# Reading a minibinder's interface with a bacterial DUF2241 protein

Let's begin with the surface the binder covered: a largely helical patch on a bacterial DUF2241 domain-containing protein, bordered by both ends of the target chain.

Target sequence: MMAGIKDLNELLNSMQPELVDEAFVFCSVAGRLEQYLQLEPIATFKEPEGITLVLTKDKADEAGLNYEGVFRQITLTVHSSLQAVGLIAAVSTKLASKGISANVIAAYYHDHIFVSLEQAEQALLALKKLSNESIF

Starting minibinder: QKELTDEELKKLAKELLKEHKEEFKEILKNGEQSPVGKVVKLGDDLYANIALYEENGEVTVLFTFAFGDNLYFVAAVMTKEEFLQ

The predicted pose of the binder on its target:
């Protein structure tokens, strides 16, 4: 019963949150994805309202795209199916308790957390502290 | 420092499960997994999250609590059949 908590503690202690040295924005665009590939989006998501593009701020500005808010990306360096659920739960709950909203993109190898530019250093500090704590 | 006892954690987990169990039953009947949900504020400096995960016929309900600077986990593991009863 408690084996999953021990494994989660080990995962949290071994994670190394890394802040990516670029600013990112979320844009919604019309049309087909092929029209935007030259902007080198790091992620895309098709929605009924349009295509979400996650772009560096520089690329979005060069293309004249609208966005609301500027974000920084923190990459978590570990993953697993059950431990991934527990990891995201721990991270999301810790950040929320500090008043930090986070968008999560779950990629093939890692989970990536997007937080506002203003809160990025606070978020990184909170996650590094979490990786050095024991959970109960 | 603010702390939660084991008895308080169990009480909070039971109340949250009761509140959300019918939603989770429908998710499981449809062959779905509950994503990590929104963090909710339960009180002063107290935040919680519930996630549901199914693998190989077992259901795990994972409760995460943040109270002050402390983070707590409570897990309940049962068979899918036991959960749906």
């Amino acid at each position: 019963m408690m084996a999953g908590i021990k494994d989660l503690n080990e995962l949290l202690n071994s994670m190394q949150p890394e802040l990516v040295d670029e600013a990112f924005v979320f844009c919604s665009v019309a049309g087909r994805l092929e029209q935007y590939l030259q902007l080198e989006p790091i992620a895309t998501f098709k929605e009924p309202e349009g295509i979400t593009l996650v772009l560096t701020k520089d690329k979005a500005d060069e293309a004249g795209l609208n966005y609301e808010g500027v974000f920084r990306q923190i990459t978590l360096t570990v993953h697993s199916s059950l431990q991934a659920v527990g990891l995201i739960a721990a991270v999301s709950t810790k950040l929320a308790s500090k008043g930090i909203s986070a968008n999560v993109i779950a990629a093939y190898y890692h989970d990536h957390i997007f937080v506002s530019l203003e809160q990025a250093e606070q978020a990184l500090l909170a996650l590094k502290k979490l990786s050095n704590e024991s959970i109960f | 420092q603010k702390e939660l006892t084991d008895e308080e954690l169990k009480k909070l987990a039971k109340e949250l499960l009761k509140e959300h169990k019918e939603e989770f039953k429908e998710i499981l009947k449809n062959g779905e997994q509950s994503p990590v949900g929104k963090v909710v504020k339960l009180g002063d400096d107290l935040y919680a999250n519930i996630a549901l995960y199914e693998e190989n016929g077992e259901v795990t309900v994972l409760f995460t609590f943040a109270f002050g600077d402390n983070l707590y986990f409570v897990a309940a593991v049962m068979t899918k059949e036991e959960f749906l009863q």

Every structure and outcome here was a prediction, with no affinity measurement behind it.

The binder laid its sheet across the target helix bearing Val85, Ala89, Ala90 and Thr93, while its fifth strand paired with target Phe136. Each step altered the baseline, the best design so far. Substitutions always refer to the binder.

## Step 1. V39S and F73Y

With V39S and F73Y, the binder was a weaker predicted hit than the baseline. Binder Val39 had touched target Ala96, and Phe73 had nestled among target Ile5, Leu8 and Ile135. Adding hydroxyls to these greasy contacts may have hurt, but no reliable pose emerged.

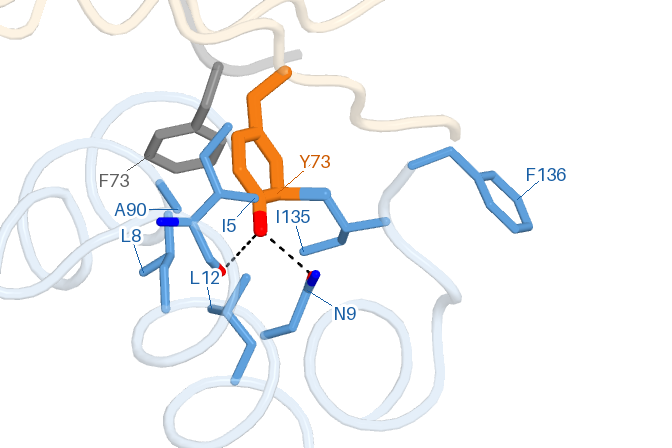
F73Y near target Ile5, Leu8 and Ile135, with the old side chain gray, the new one orange and target residues blue. Only one of the repeated predictions is pictured each time, with dashes for its possible hydrogen bonds; the text follows the consensus of the predictions, so the two can differ.

## Step 2. V39P and L71M

Together, V39P and L71M made a better predicted binder, our new baseline. In its loop, binder Pro39 added target Ser92 and Thr93 to the Ala96 contact. Flexible Met71, on strand five, reached target Lys94 and Leu130. Either substitution could have driven the gain.

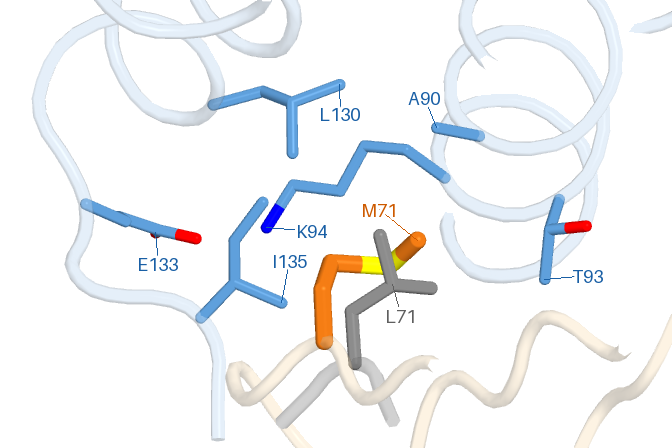
L71M near target Ala90, Thr93, Lys94 and Leu130.

## Step 3. A66G and Y72F

Here A66G and Y72F lowered predicted binding. Binder Ala66 had grazed target Thr93 and Ser97, and Tyr72 had leaned on target Phe136. Glycine may have loosened strand four, though without a dependable pose we couldn't tell.

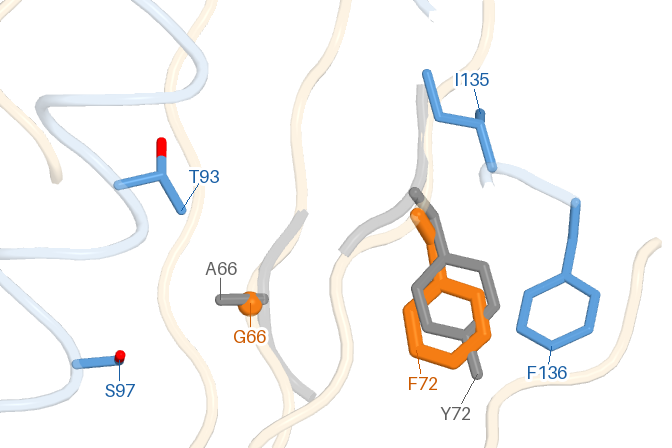
A66G and Y72F near target Thr93, Ser97 and Phe136.

## Step 4. A75Y

The A75Y binder was a comparable predicted hit, so the baseline stayed. Alanine had brushed the target's first residues; tyrosine lay against target Gly4 and hydrogen-bonded to its backbone. Contacts at this edge apparently bought little.

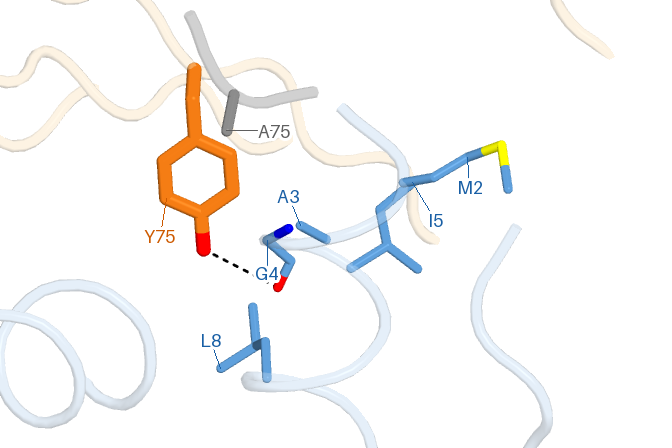
A75Y near target Ala3, Gly4 and Ile5.

## Step 5. A48P and F65V

Relative to the baseline, A48P with F65V made a far poorer predicted binder, with no trustworthy pose. Both original residues had only skimmed target Thr93, so I suspect the binder's fold: proline removes a backbone hydrogen-bond donor from a strand, and valine leaves space where a ring sat.

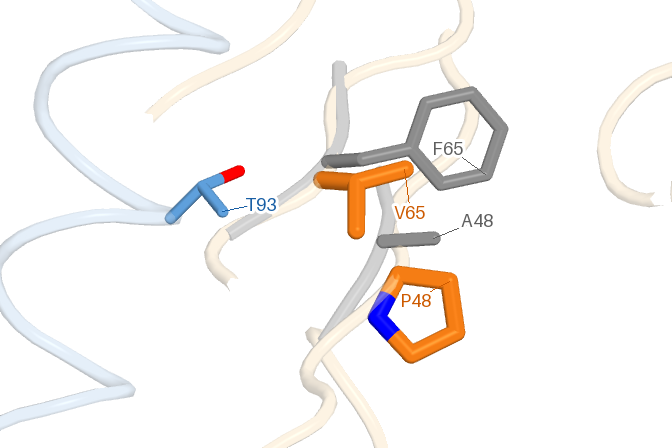
A48P and F65V near target Thr93.

## Step 6. A66M and V77A

A66M and V77A lowered predicted binding. Binder Met66 reached target Lys94, and Ala77 settled against target Met1. However, binder Thr64 lost its hydrogen bonds to target Ala89 and Thr93, perhaps because the added bulk shifted their shared strand.

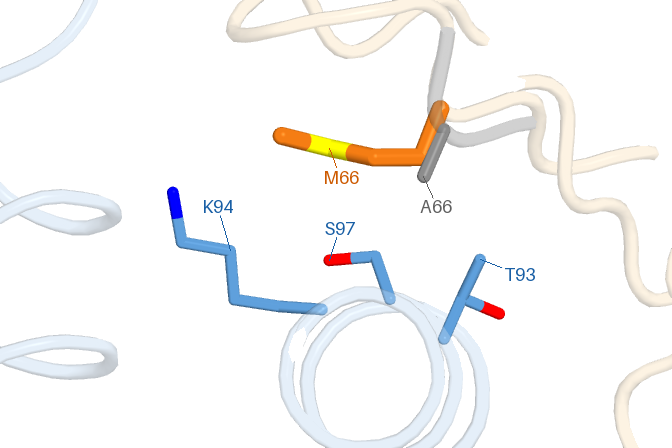
A66M near target Thr93, Lys94 and Ser97.

## Step 7. F73A

With F73A alone, the binder was a far stronger predicted hit and became the baseline. The ring had contacted target Leu8, Leu12, Ala90 and Ile135; alanine kept only Ile135. But notice the backbone: binder Met71 regained its pairing with target Phe136, and binder Asn49 hydrogen-bonded to target Thr93. Removing bulk plausibly let the sheet seat better.

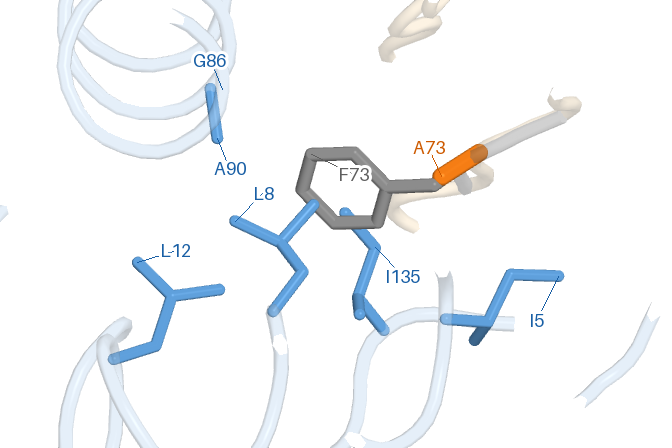
F73A near target Leu8, Leu12, Ala90 and Ile135.

## Step 8. Y47I and A73L

Y47I with A73L made a much poorer binder in the predictions. Binder Ile47 added contact with target Thr93, and Leu73 reached target Ile5 and Leu8, while binder Asn49 lost its bond to Thr93. This pair alone couldn't tell us which substitution mattered.

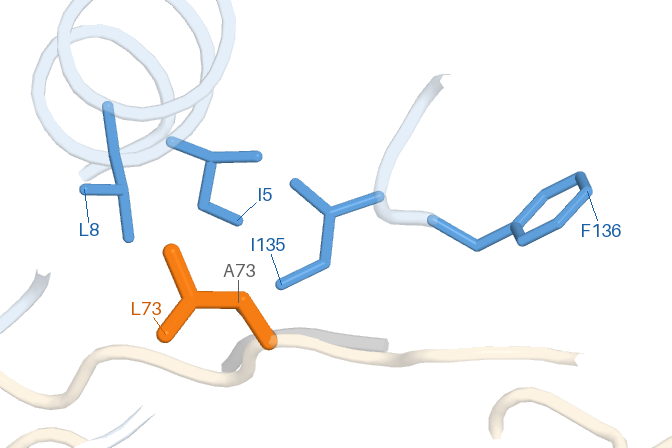
A73L near target Ile5, Leu8 and Phe136.

## Step 9. P39S and T64I

Here P39S and T64I reduced predicted binding. Binder Ser39 exchanged proline's packing on target Ser92 and Ala96 for hydrogen bonds to target Thr93. On strand four, Ile64 replaced threonine's hydrogen bonds to target Ala89 and Thr93 with nonpolar contact. Binder Asn49 also lost its hydrogen bonds, leaving several possible causes.

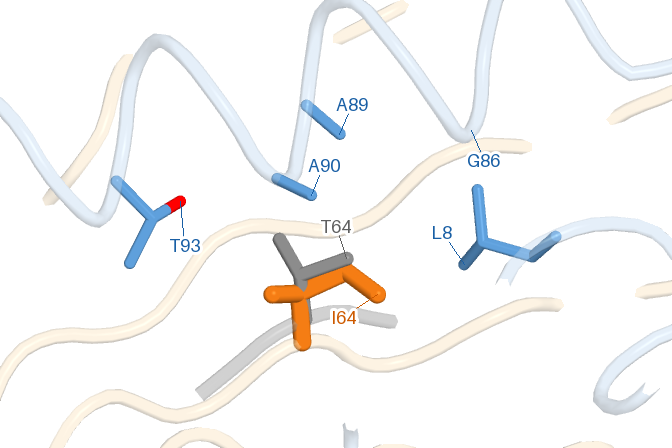
T64I near target Ala89, Ala90 and Thr93.

## Step 10. M71K

The M71K binder was a far weaker predicted hit, and its placement was uncertain. Methionine had lain against target Ala90, Thr93, Lys94 and Ile135. Lysine probably brought charge into a greasy site, beside a target lysine that could repel it.

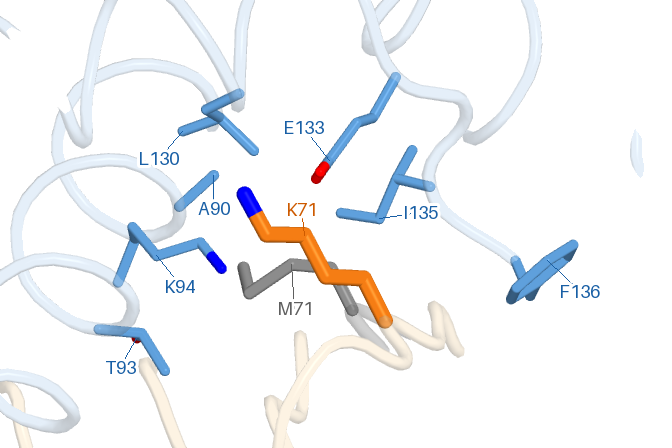
M71K, laid onto the earlier design's pose, near target Ala90, Lys94 and Ile135.

## Step 11. P39Q and F65Y

P39Q with F65Y made a far poorer predicted binder, without a credible pose. Binder Pro39 had rested on target Ser92 and Ala96, whereas Phe65 hardly met the target. A looser loop or a poorly accommodated hydroxyl might explain it.

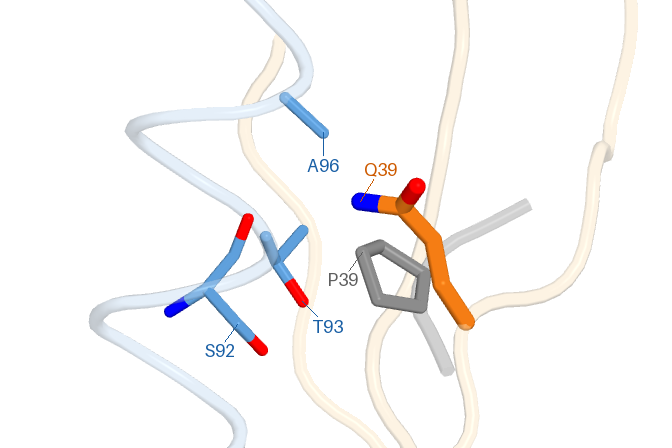
P39Q, laid onto the earlier design's pose, near target Ser92, Thr93 and Ala96.

## Step 12. Y47I

By itself, Y47I sharply lowered predicted binding. On strand three, isoleucine kept tyrosine's contacts with target Ala96 and Ser97 and added Thr93, while binder Asn49 again lost its Thr93 bond. The flat ring may have fitted better than a branched chain, though the contacts hardly explained so large a drop. Step 8 therefore told us little about Leu73.

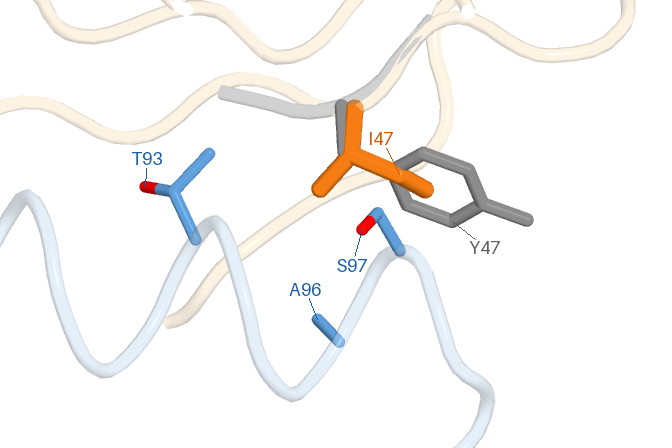
Y47I near target Thr93, Ala96 and Ser97.

## Step 13. P39L and L52F

With P39L and L52F, the binder was a much weaker predicted hit. Binder Leu39 kept target Ala96 but lost Ser92, and Phe52 lacked even leucine's faint touch on target Val85. Binder Val36 also came away from target Val85 and Ala89, suggesting that the first strand had shifted.

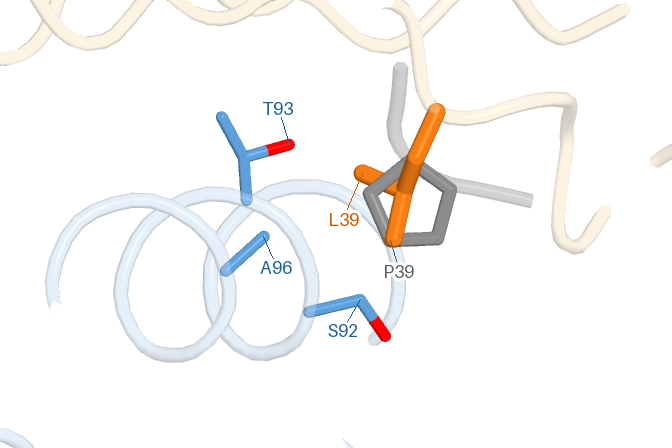
P39L near target Ser92, Thr93 and Ala96.

## Step 14. P39E and L52F

P39E with L52F likewise made a far poorer predicted binder, this time with no convincing pose. Glutamate put charge where proline had met target Ser92 and Ala96, but the recurring L52F could equally have been responsible.

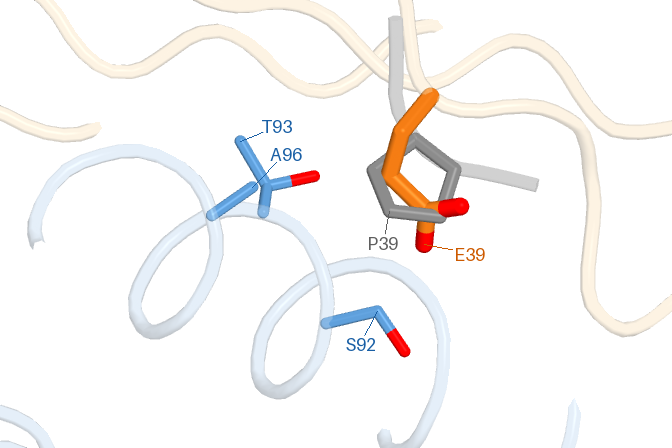
P39E near target Ser92, Thr93 and Ala96.

## Step 15. P35A and T64I

Here P35A and T64I raised predicted binding, and both entered the baseline. Binder Ile64 again covered target Ala89, Ala90 and Thr93, so threonine's hydrogen bonds were apparently dispensable. Ala35 brushed target Val85, where proline had made no lasting contact, and binder Gln33 reached target Leu82. The contrast with step 9 could reflect keeping Pro39, freeing the first strand of proline, or both.

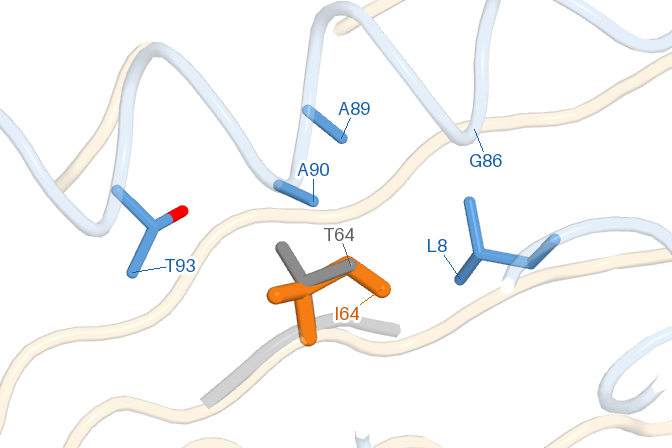
T64I near target Gly86, Ala89, Ala90 and Thr93.

## Step 16. S34D

The S34D binder was a weaker predicted hit. Serine had grazed target Leu82 and Val85; aspartate pressed on Val85, while binder Gln33 and Tyr53 lost Leu82. A carboxylate probably suited this hydrophobic patch poorly.

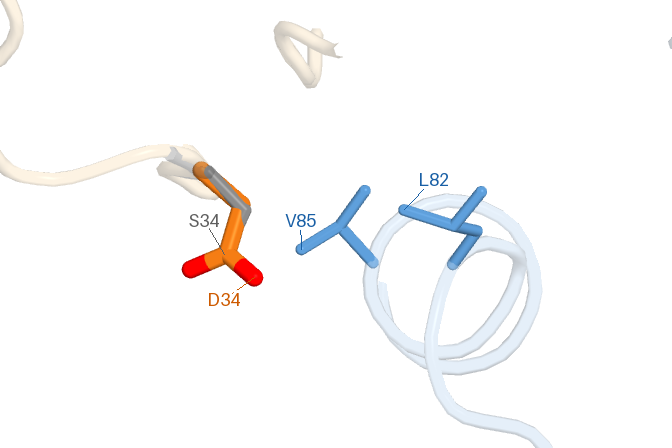
S34D near target Leu82 and Val85.

## Step 17. S34Q and E55M

S34Q with E55M made an equivalent predicted binder, and we kept the baseline. Longer, uncharged binder Gln34 lay against target Leu82 and Val85, while Met55 gave up glutamate's hydrogen bond to target Gln83. The effects may have cancelled, or both been small.

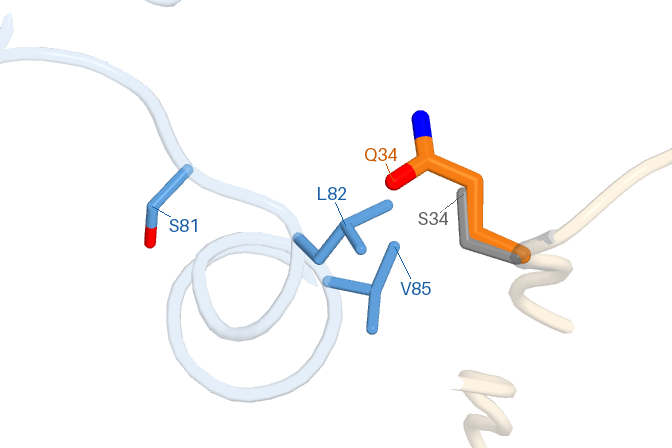
S34Q near target Leu82 and Val85.

## Step 18. A51D and M71Q

A51D and M71Q greatly lowered predicted binding and left the pose unresolved. Binder Ala51 had sat on target Val85, and Met71 on target Ala90, Lys94 and Ile135. Both substitutions put polar groups into nonpolar contacts, and either might have sufficed.

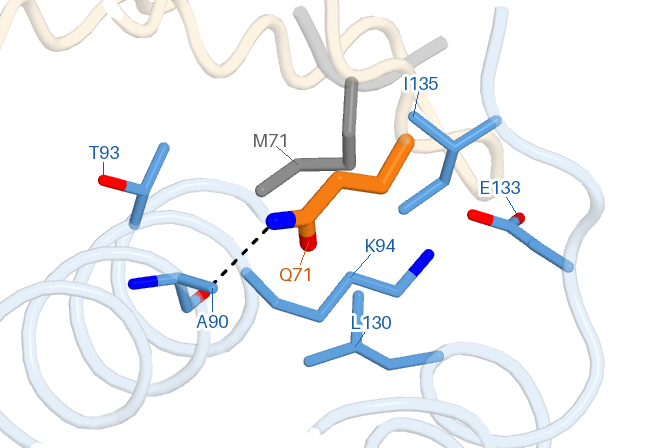
M71Q near target Ala90, Lys94 and Ile135.

## What this target wants

The best design came from step 15 and carried P35A, V39P, T64I, L71M and F73A. It had a confidently modelled interface and was predicted to bind far better than the start.

Final sequence: QKELTDEELKKLAKELLKEHKEEFKEILKNGEQSAVGKPVKLGDDLYANIALYEENGEVTVLFIFAFGDNMYAVAAVMTKEEFLQ

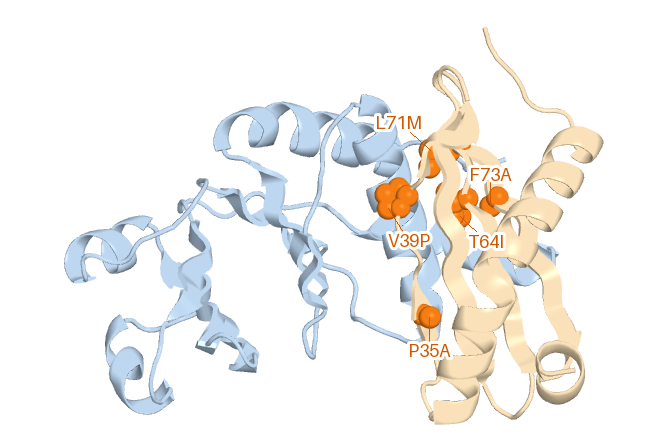
The final complex, with the target pale blue, the binder pale orange and side chains that differ from the start as orange spheres.

So, what did the predictions favor? Mostly, close nonpolar packing along the target helix: binder Val36, Ala51 and Tyr53 around target Val85, Ile64 over target Ala89 and Ala90, and Met71 between target Ala90 and Ile135, its backbone paired with target Phe136. Binder Asn49 supplied a hydrogen bond to target Ser92.

The clearest preferences were small alanine over phenylalanine at binder position 73, and tyrosine over isoleucine at 47, beside target Ala96 and Ser97. Pro39, Ala35 and Ile64 also belonged to the favored design, though none was tested alone.

The predictions argued against lysine at binder position 71 and aspartate at 34, and less directly against aspartate at 51 or disturbing sheet positions 48, 52, 65 and 66. Above all, extra contacts did not guarantee better predicted binding: the largest single-substitution gain came from making a side chain smaller.